Shaping a nanobody against GreA

How does a binder grip a row of beta strands whose greasy side chains lie among charged and polar ones? Burying hydrophobic surface is generally favorable, but any polar group stripped of water needs a new partner. That is the problem posed by this site on transcription elongation factor GreA.

Target sequence: MSADPRKRLEEEIQALEKELREELPRALKTAAALGDLSENADYQAARERQDLVKARLAQLKQRLADLSLINFDKIPRDRISLGSTVLLLDVDKNEEITYKLVTSEDANVGQGLISTTSPIGRSLLNKREGDTVEVRIPSGVRTFEILRFSTMHDPQN

Starting nanobody: QLQLVESGGGLVQAGGSMRLSCAASRNPDIPEMGWHRQAPGKQRELVAKIVLQFIDYADSVKGRFTISRDNTKNTVYLQMNSLKVEDTAVYYCAAGIYGGRGFYWGQGTQVTVSS

The predicted pose of the binder on its target:
């Protein structure tokens, strides 16, 4: 299974386009056959769904266009990069920590999703197993050893 | 909160085989799942774990135990072959989430190996 977010977006777009192309015109035509459109609850519900689907499609297509600006061919396979999951040893605490490197838009530090532009994210980019990184934070310097990592090119199930 | 449910334990003769399974009650992205065990009077010890795509085993079980994982169901398995009396323990499923929030633990399943 690919972890490519473009494929998930494309699948949702295809489903909504099918709904907009096939199901909703049929529902509108059926409801319209019952008469007075201004007070027809079935017609109003179908119109509302149609508007929502159109708005959602616009959002998803914009997101897909934004993702297409990322050159996936340039993401390295042998170094920590965008989309990598990284197992670290916090040398000072002697504790293992797992992070996933994401875009700033997807970051959630409380869930271990760190931005490639954050201090720790930047320090991890282009590193490999066995590398040590030092990250400057307000409370001082934290030292991590990279134990393992995957890239977005690695298989995920 | 993430909950882990173990199954598959019980009584088995030495030399026999047993398969444990553990399912997560929710489907978050879980980077680490594994098995630990605690024999009577001993501390809990790692048996096997999967972190990312890497698998680690305790030396005492290498070649006899196999860990595997079905990510579509967030389920981890432990196939235990050539069981020995010293494998007798309560086996606990463990899951680690992103950000180093510690492990979630199952309630454990008893494995008893008779001679």
């Amino acid at each position: 299974m690919s972890a490519d977010p473009r494929k998930r977006l494309e699948e949702e777009i295809q489903a909504l386009e099918k709904e907009l192309r096939e199901e909703l015109p049929r529902a509108l035509k059926t409801a319209a056959a019952l008469g007075d459109l201004s007070e027809n609850a079935d017609y109003q519900a179908a119109r509302e769904r149609q508007d929502l689907v159109k708005a959602r499609l616009a959002q998803l297509k914009q997101r897909l266009a934004d993702l297409s600006l990322i050159n996936f061919d340039k993401i390295p396979r042998d170094r920590i990069s965008l989309g990598s999951t990284v197992l670290l040893l916090d040398v000072d605490k002697n504790e293992e920590i797992t992070y996933k490197l994401v875009t700033s838009e997807d970051a959630n530090v409380g869930q271990g999703l760190i931005s490639t532009t954050s201090p720790i994210g930047r320090s991890l980019l282009n590193k490999r197993e066995g590398d040590t990184v030092e990250v400057r934070i307000p409370s001082g310097v934290r030292t991590f050893e990279i134990l393992r990592f995957s890239t977005m090119h690695d298989p995920q199930n | 909160q993430l909950q882990l449910v173990e199954s598959g334990g019980g009584l088995v003769q030495a030399g026999g085989s047993m398969r444990l399974s553990c399912a997560a009650s929710r489907n978050p992205d879980i980077p680490e799942m594994g098995w630990h065990r605690q024999a009577p009077g001993k501390q809990r010890e790692l048996v096997a774990k999967i972190v990312l795509q890497f698998i680690d085993y305790a030396d005492s079980v290498k070649g006899r135990f196999t860990i595997s994982r079905d990510n579509t169901k967030n389920t981890v398995y432990l196939q235990m072959n050539s069981l020995k009396v010293e494998d007798t323990a309560v086996y606990y499923c463990a899951a680690g989430i992103y950000g180093g929030r510690g492990f979630y633990w199952g309630q454990g399943t008893q494995v008893t190996v008779s001679s």

All structures and binding effects here are computed, and only experiments could confirm them. Each mutant is built on the template, the best nanobody so far.

What happens if we change tyrosine 98 to serine? This CDR3 ring lies against the target's Thr85, Thr98, Tyr99, Lys100 and Gly112.

Prediction: The mutant is less likely to bind, by the model, and has no reliable placement on GreA. Serine is probably too small to cover the same surface.

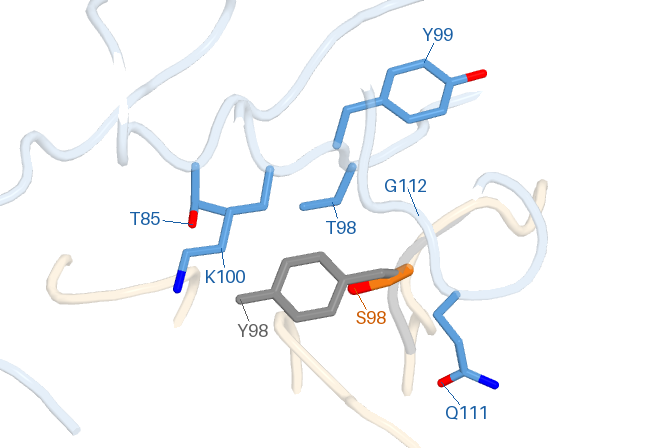
Tyrosine 98 to serine near target Thr85, Thr98 and Lys100, with the old side chain gray, the new one orange and target residues blue. Only one of the repeated predictions is pictured each time, with dashes for its possible hydrogen bonds; the discussion ignores those that don't recur across predictions.

What about glutamate 32 to valine with glutamine 53 to glutamate? In CDR1, Glu32 sits near the target's similarly charged Glu96, while Gln53 in CDR2 hydrogen-bonds to target Asp154.

Prediction: The pair is predicted to weaken binding, and its contacts are uncertain. It may relieve one repulsion only to create another beside target Asp154.

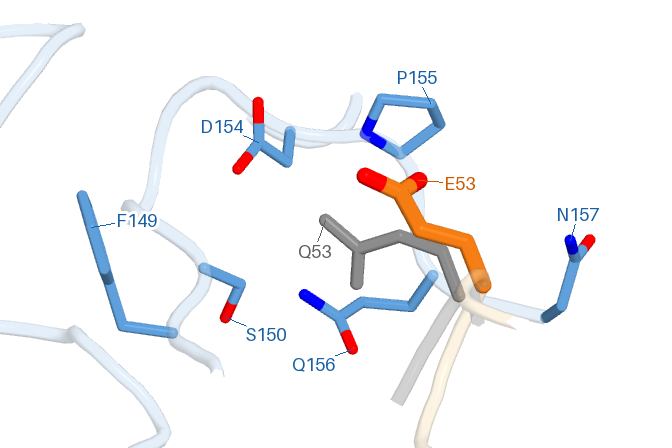
Glutamine 53 to glutamate near target Ser150, Asp154 and Pro155.

Suppose we combine leucine 52 to histidine, glutamine 53 to serine, aspartate 56 to serine and tyrosine 98 to phenylalanine? In CDR2, Leu52 touches target Thr85 and Phe149, and Asp56 grazes target Arg148. Gln53 and Tyr98 make the contacts just described.

Prediction: This mutant comes out behind, with no dependable structure. A more polar CDR2 may fit poorly, but no single mutation can be blamed.

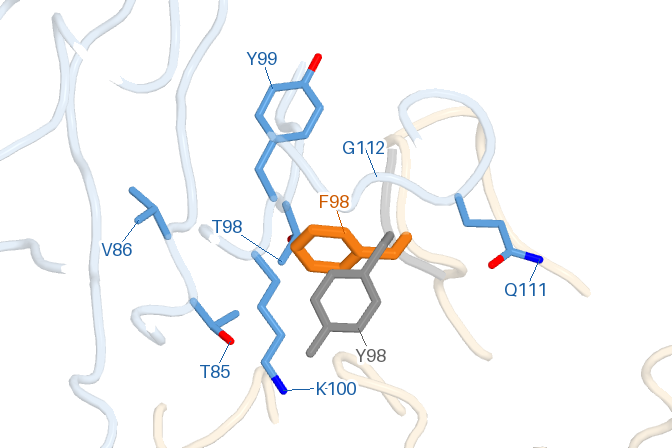
Tyrosine 98 to phenylalanine, overlaid on the template's pose, near target Thr85, Thr98 and Lys100.

How do aspartate 29 to asparagine, glutamate 32 to valine, glycine 100 to proline and phenylalanine 103 to aspartate fare together? Asp29 brushes target Lys100, Glu32 neighbors target Glu96, Gly100 skims target Glu96 and Ile97, and Phe103 has no lasting partner.

Prediction: The set is predicted to be damaging. The binding geometry is unresolved, so the idea that proline distorts CDR3 remains a guess.

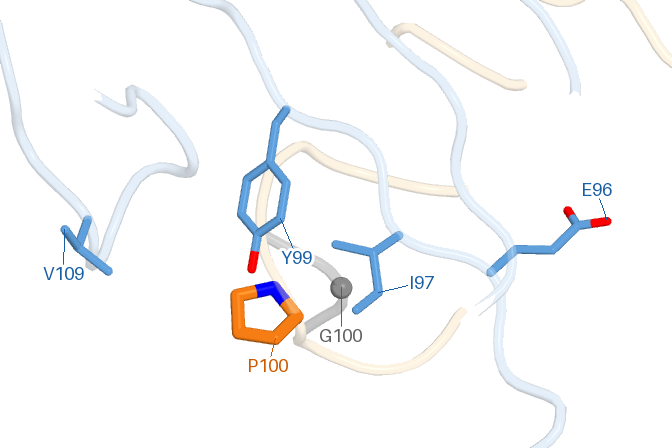
Glycine 100 to proline near target Glu96, Ile97 and Tyr99.

And aspartate 29 to tryptophan, proline 31 to leucine, glutamine 53 to tyrosine and glycine 99 to asparagine? Asp29 and Gln53 face target Lys100 and Asp154, respectively. Pro31 rests on target Thr98, whose backbone hydrogen-bonds to that of the binder's Gly99.

Prediction: Binding is less likely, by the model, and no clear pose emerges. Every replacement is larger, so crowding is one possibility.

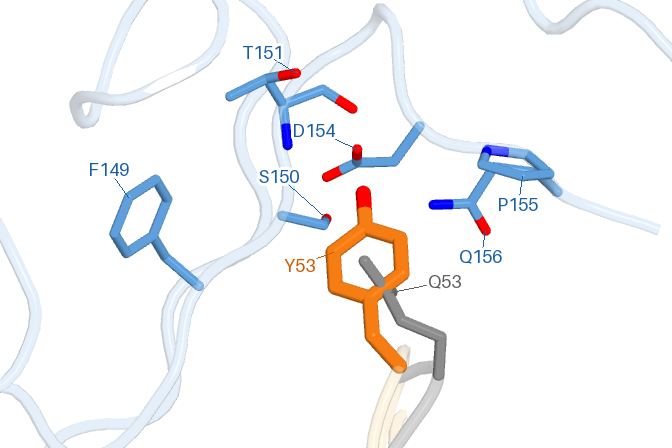
Glutamine 53 to tyrosine, overlaid on the template's pose, near target Ser150, Asp154 and Pro155.

What does leucine 52 to methionine do alone? The branched leucine sits against the target's Thr85 and Phe149.

Prediction: It is predicted to strengthen binding greatly, and this mutant becomes the template. Met52 keeps those partners and adds target Leu87, Arg148 and Ser150, while its backbone hydrogen-bonds to target Asn157. The binder's Ile50, Gln53 and Lys73 also gain contacts with the target's tail, although Val51 leaves target Leu87. A longer, flexible hydrophobic chain probably follows the strand surface more closely than a branched one.

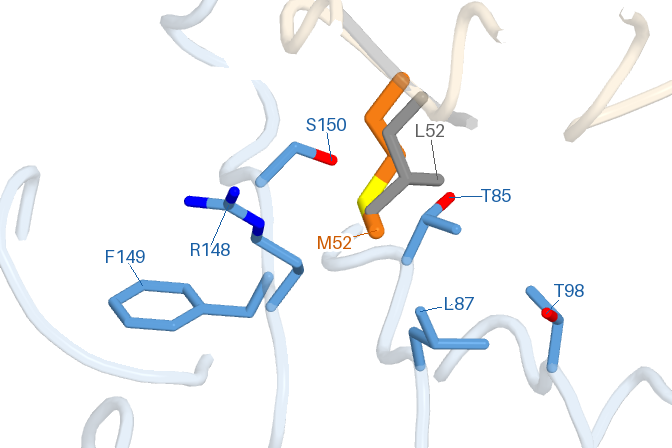
Leucine 52 to methionine among target Thr85, Leu87, Arg148, Phe149 and Ser150.

What follows from proline 31 to serine with glycine 100 to arginine? Pro31 meets target Thr98, and Gly100 lies just within reach of target Glu96 and Ile97.

Prediction: The pair is predicted to be advantageous and is carried forward. Both new residues have much the same contacts as the old. Elsewhere, Arg101 gains contact with target Glu95, while losses include a salt bridge from Asp29 to target Lys100. Replacing glycine might steady CDR3, but the contacts do not clearly explain the gain.

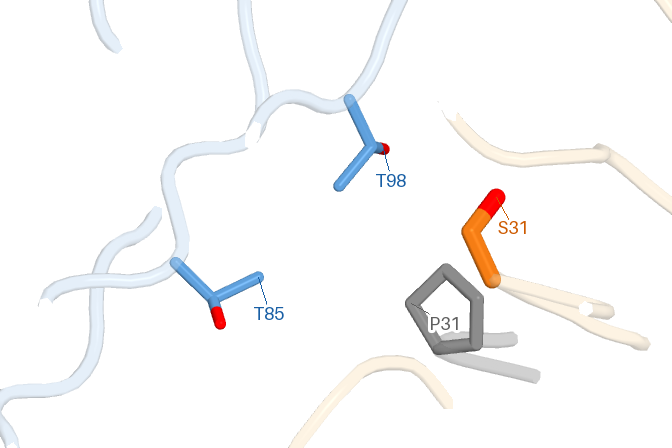
Proline 31 to serine beside target Thr85 and Thr98.

What if one ring gains a hydroxyl and another loses one, through phenylalanine 54 to tyrosine and tyrosine 98 to phenylalanine? Phe54 leans on target Arg148, and Tyr98 on target Thr98 and Lys100.

Prediction: The exchange is predicted to be tolerated, with no clear gain, so the template stays. Tyr54 keeps its partner and hydrogen-bonds to the backbone of target Phe149, while Phe98 touches target Thr85 and Thr98. The rings seem to matter more than their hydroxyls.

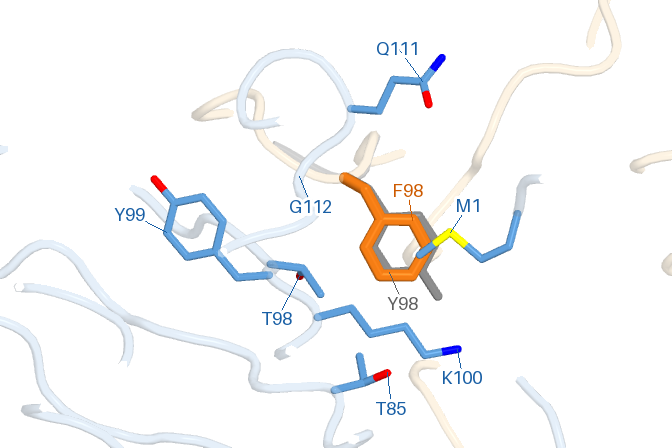
Tyrosine 98 to phenylalanine near target Thr85, Thr98 and Lys100.

Where do lysine 49 to isoleucine, glycine 99 to phenylalanine, arginine 101 to proline and glycine 102 to serine take us? Lys49 forms a salt bridge with target Glu96. Arg101 forms one with target Asp90 and lies along target Lys93, Glu95 and Ile97. Gly99 and Gly102 pair with the target backbone at Thr98 and Glu96, respectively.

Prediction: This mutant comes out far behind and cannot be placed with confidence. Removing the charges and disturbing the backbone pairing could both contribute.

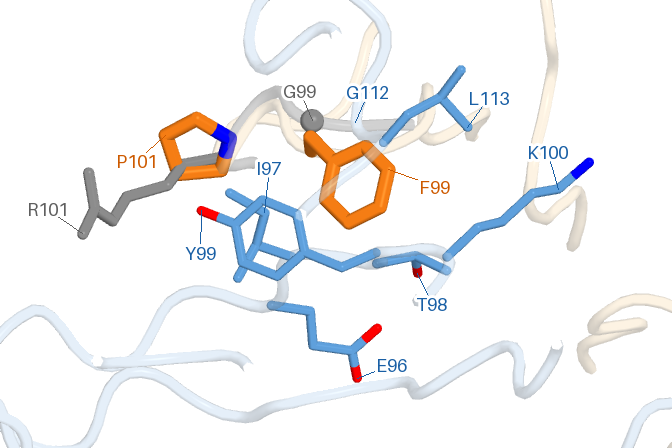
Arginine 101 to proline and glycine 99 to phenylalanine, overlaid on the template's pose, near target Glu96, Ile97 and Thr98.

How about methionine 52 to leucine with phenylalanine 54 to tyrosine? Met52 spans the target's Thr85, Leu87, Arg148, Phe149 and Ser150, and Phe54 shares that arginine.

Prediction: Together they are predicted to weaken binding sharply. Leu52 misses target Leu87 and Ser150, although its backbone bonds to target Asn157 and Tyr54 again bonds to target Phe149. Losing methionine is the likelier cause, given the earlier comparison at position 52 alone.

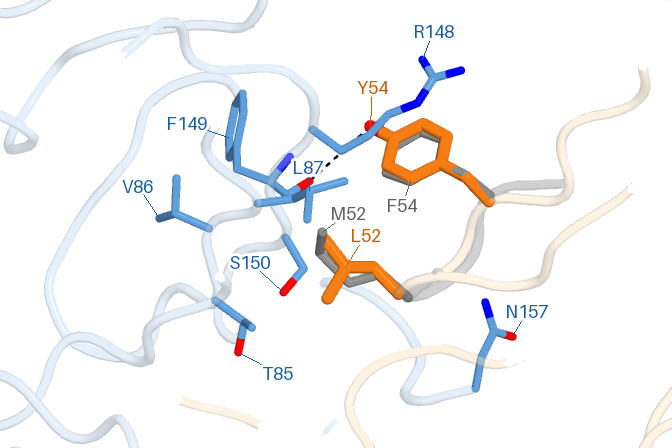
Methionine 52 to leucine and phenylalanine 54 to tyrosine near target Leu87, Arg148 and Phe149.

What if phenylalanine 54 to tyrosine comes with isoleucine 97 to leucine, arginine 100 to lysine and phenylalanine 103 to proline? Phe54 contacts target Arg148, the binder's Ile97 has no regular partner, and Arg100 and Phe103 graze the target around Glu96.

Prediction: The mutant is less likely to bind, by the model. Tyr54 makes its backbone bond, Lys100 stays peripheral, and neither Leu97 nor Pro103 holds the target. Arg101 gains a salt bridge to target Glu95, but Tyr98 loses target Lys100. An altered CDR3 shape may outweigh the added bonds.

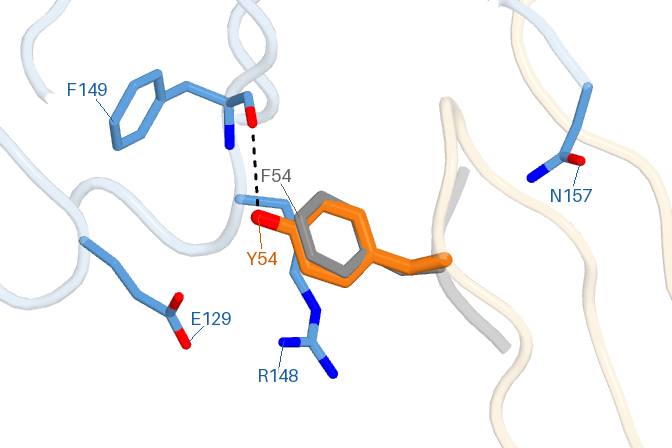
Phenylalanine 54 to tyrosine near target Arg148, Phe149 and Asn157.

What would you expect from aspartate 29 to phenylalanine, serine 31 to proline, valine 51 to glutamine and isoleucine 97 to threonine? Ser31 touches target Thr98 and Val51 touches target Leu87 in this template. The other two make no consistent contact.

Prediction: The combination comes out ahead and becomes the template. Gln51 hydrogen-bonds to target Arg148, Pro31 rests on target Thr98, Thr97 just reaches that same residue, and Phe29 finds no stable partner. Gln53 gains contacts with target Ser150 and Asp154, while target Glu96 loses both its salt bridge to Lys49 and its repulsive neighbor Glu32. Glutamine's amide is a plausible contributor, since it can accept a hydrogen bond from arginine, but the gain belongs to the set.

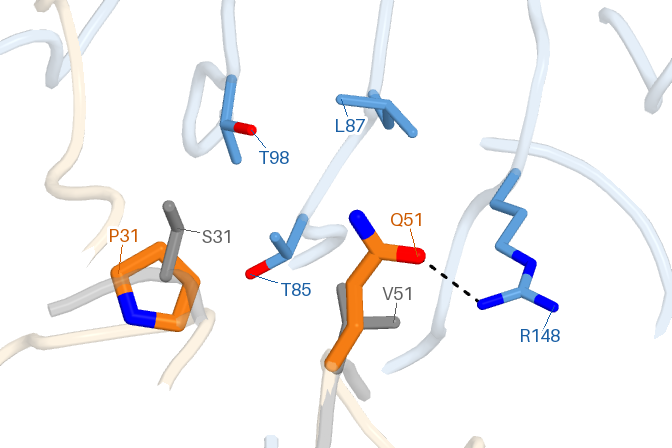
Serine 31 to proline and valine 51 to glutamine, with the old binder overlaid on the new pose, near target Leu87, Thr98 and Arg148.

What is the effect of glutamine 51 to threonine? Both are polar, and the glutamine hydrogen-bonds to target Arg148.

Prediction: This mutation is predicted to be severely damaging and leaves no trustworthy pose. Threonine is probably too short to reach the arginine, which suggests that this template depends on Gln51.

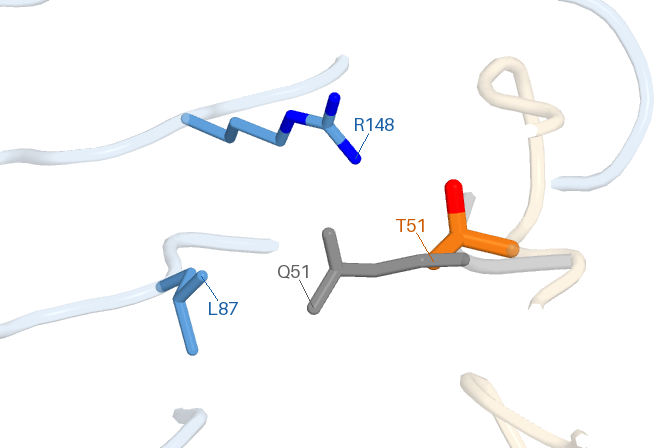
Glutamine 51 to threonine, overlaid on the template's pose, beside target Leu87 and Arg148.

How does methionine 52 to phenylalanine fare with glycine 102 to alanine? Met52 now covers target Thr85 through Leu87 and Arg148 through Ser150, while Gly102 brushes target Glu96.

Prediction: The pair is predicted to weaken binding. Phe52 keeps most of the patch but trades target Ser150 for Thr98, and Ala102 has no lasting contact. Arg100 and Arg101 gain bonds to target Glu95 and Glu96, yet Tyr98 loses target Thr85 and Gly112. Either the rigid ring or the added methyl group might displace that tyrosine.

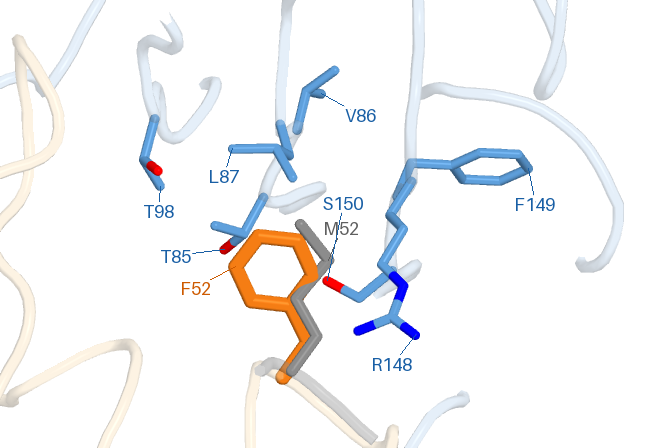
Methionine 52 to phenylalanine among target Thr85, Leu87, Thr98 and Phe149.

What about arginine 101 to threonine? The arginine touches target Ile97 and forms salt bridges with target Asp90 and Glu95, close to the target's positive Lys93 and Arg142.

Prediction: The mutant comes out about level, and the template is retained. Thr101 rests against target Glu95 and Ile97. The lost attraction may be offset by relief from repulsion, and exposed salt bridges often contribute little.

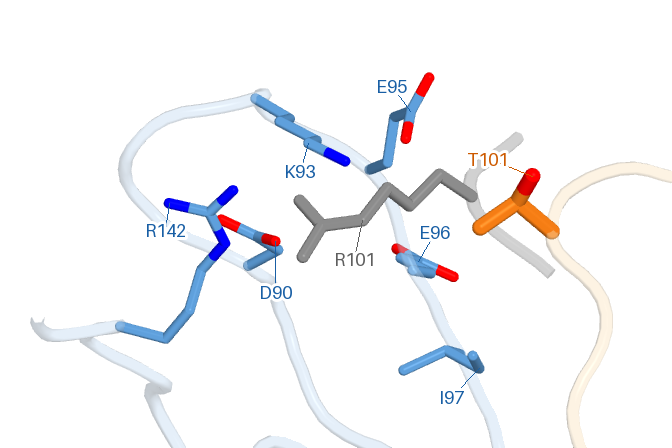
Arginine 101 to threonine near target Asp90, Glu95, Ile97 and Arg142.

What happens with tyrosine 98 to phenylalanine and arginine 100 to lysine? Tyr98 now hydrogen-bonds to target Thr85 and also covers target Thr98, Tyr99, Lys100, Gly112 and Leu113. Arg100 skims target Glu96 and Ile97.

Prediction: The pair is predicted to be tolerated, without displacing the template. Phe98 loses the hydrogen bond and target Leu113 but keeps the remaining contacts, and Lys100 stays at the margin. Elsewhere, Phe29 reaches target Asn157 and Gln53 loses its bond to target Asp154. Again, the ring appears to do most of the work at position 98.

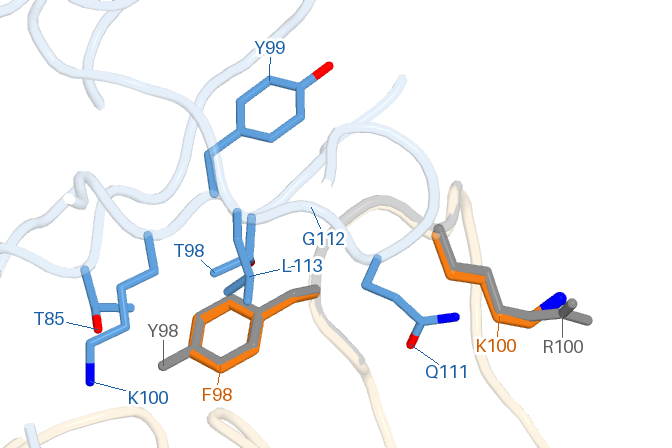
Tyrosine 98 to phenylalanine and arginine 100 to lysine, with target Thr85, Thr98, Lys100 and Leu113.

The best design overall is this template, far ahead of the start in the prediction and with a confidently modelled interface. It carries aspartate 29 to phenylalanine, valine 51 to glutamine, leucine 52 to methionine, isoleucine 97 to threonine and glycine 100 to arginine, with position 31 back at proline.

Final sequence: QLQLVESGGGLVQAGGSMRLSCAASRNPFIPEMGWHRQAPGKQRELVAKIQMQFIDYADSVKGRFTISRDNTKNTVYLQMNSLKVEDTAVYYCAAGTYGRRGFYWGQGTQVTVSS

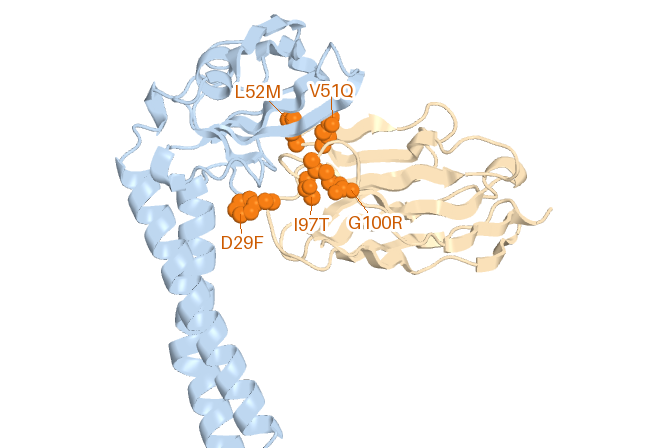
The whole final complex, with the target pale blue, the binder pale orange and side chains that differ from the start as orange spheres.

So what does GreA want from a binder? The predictions favor a CDR2 with flexible, hydrophobic Met52 spread between target Leu87 and Ser150, beside a Gln51 long enough to hydrogen-bond to target Arg148. The binder's Phe54 and Asp56 add a ring and a negative charge around that arginine, while neutral Gln53 meets target Asp154. In CDR3, they favor an aromatic residue at 98, with the hydroxyl optional, next to Gly99 paired with the target backbone. The salt bridges of Arg101 appear dispensable.

The clearest things to avoid, by the model, are leucine at 52, threonine at 51 and serine at 98. Prolines in CDR3, bulk at 99, phenylalanine at 52 and an acid at 53 also look unfavorable, though they appear only in combination with other mutations.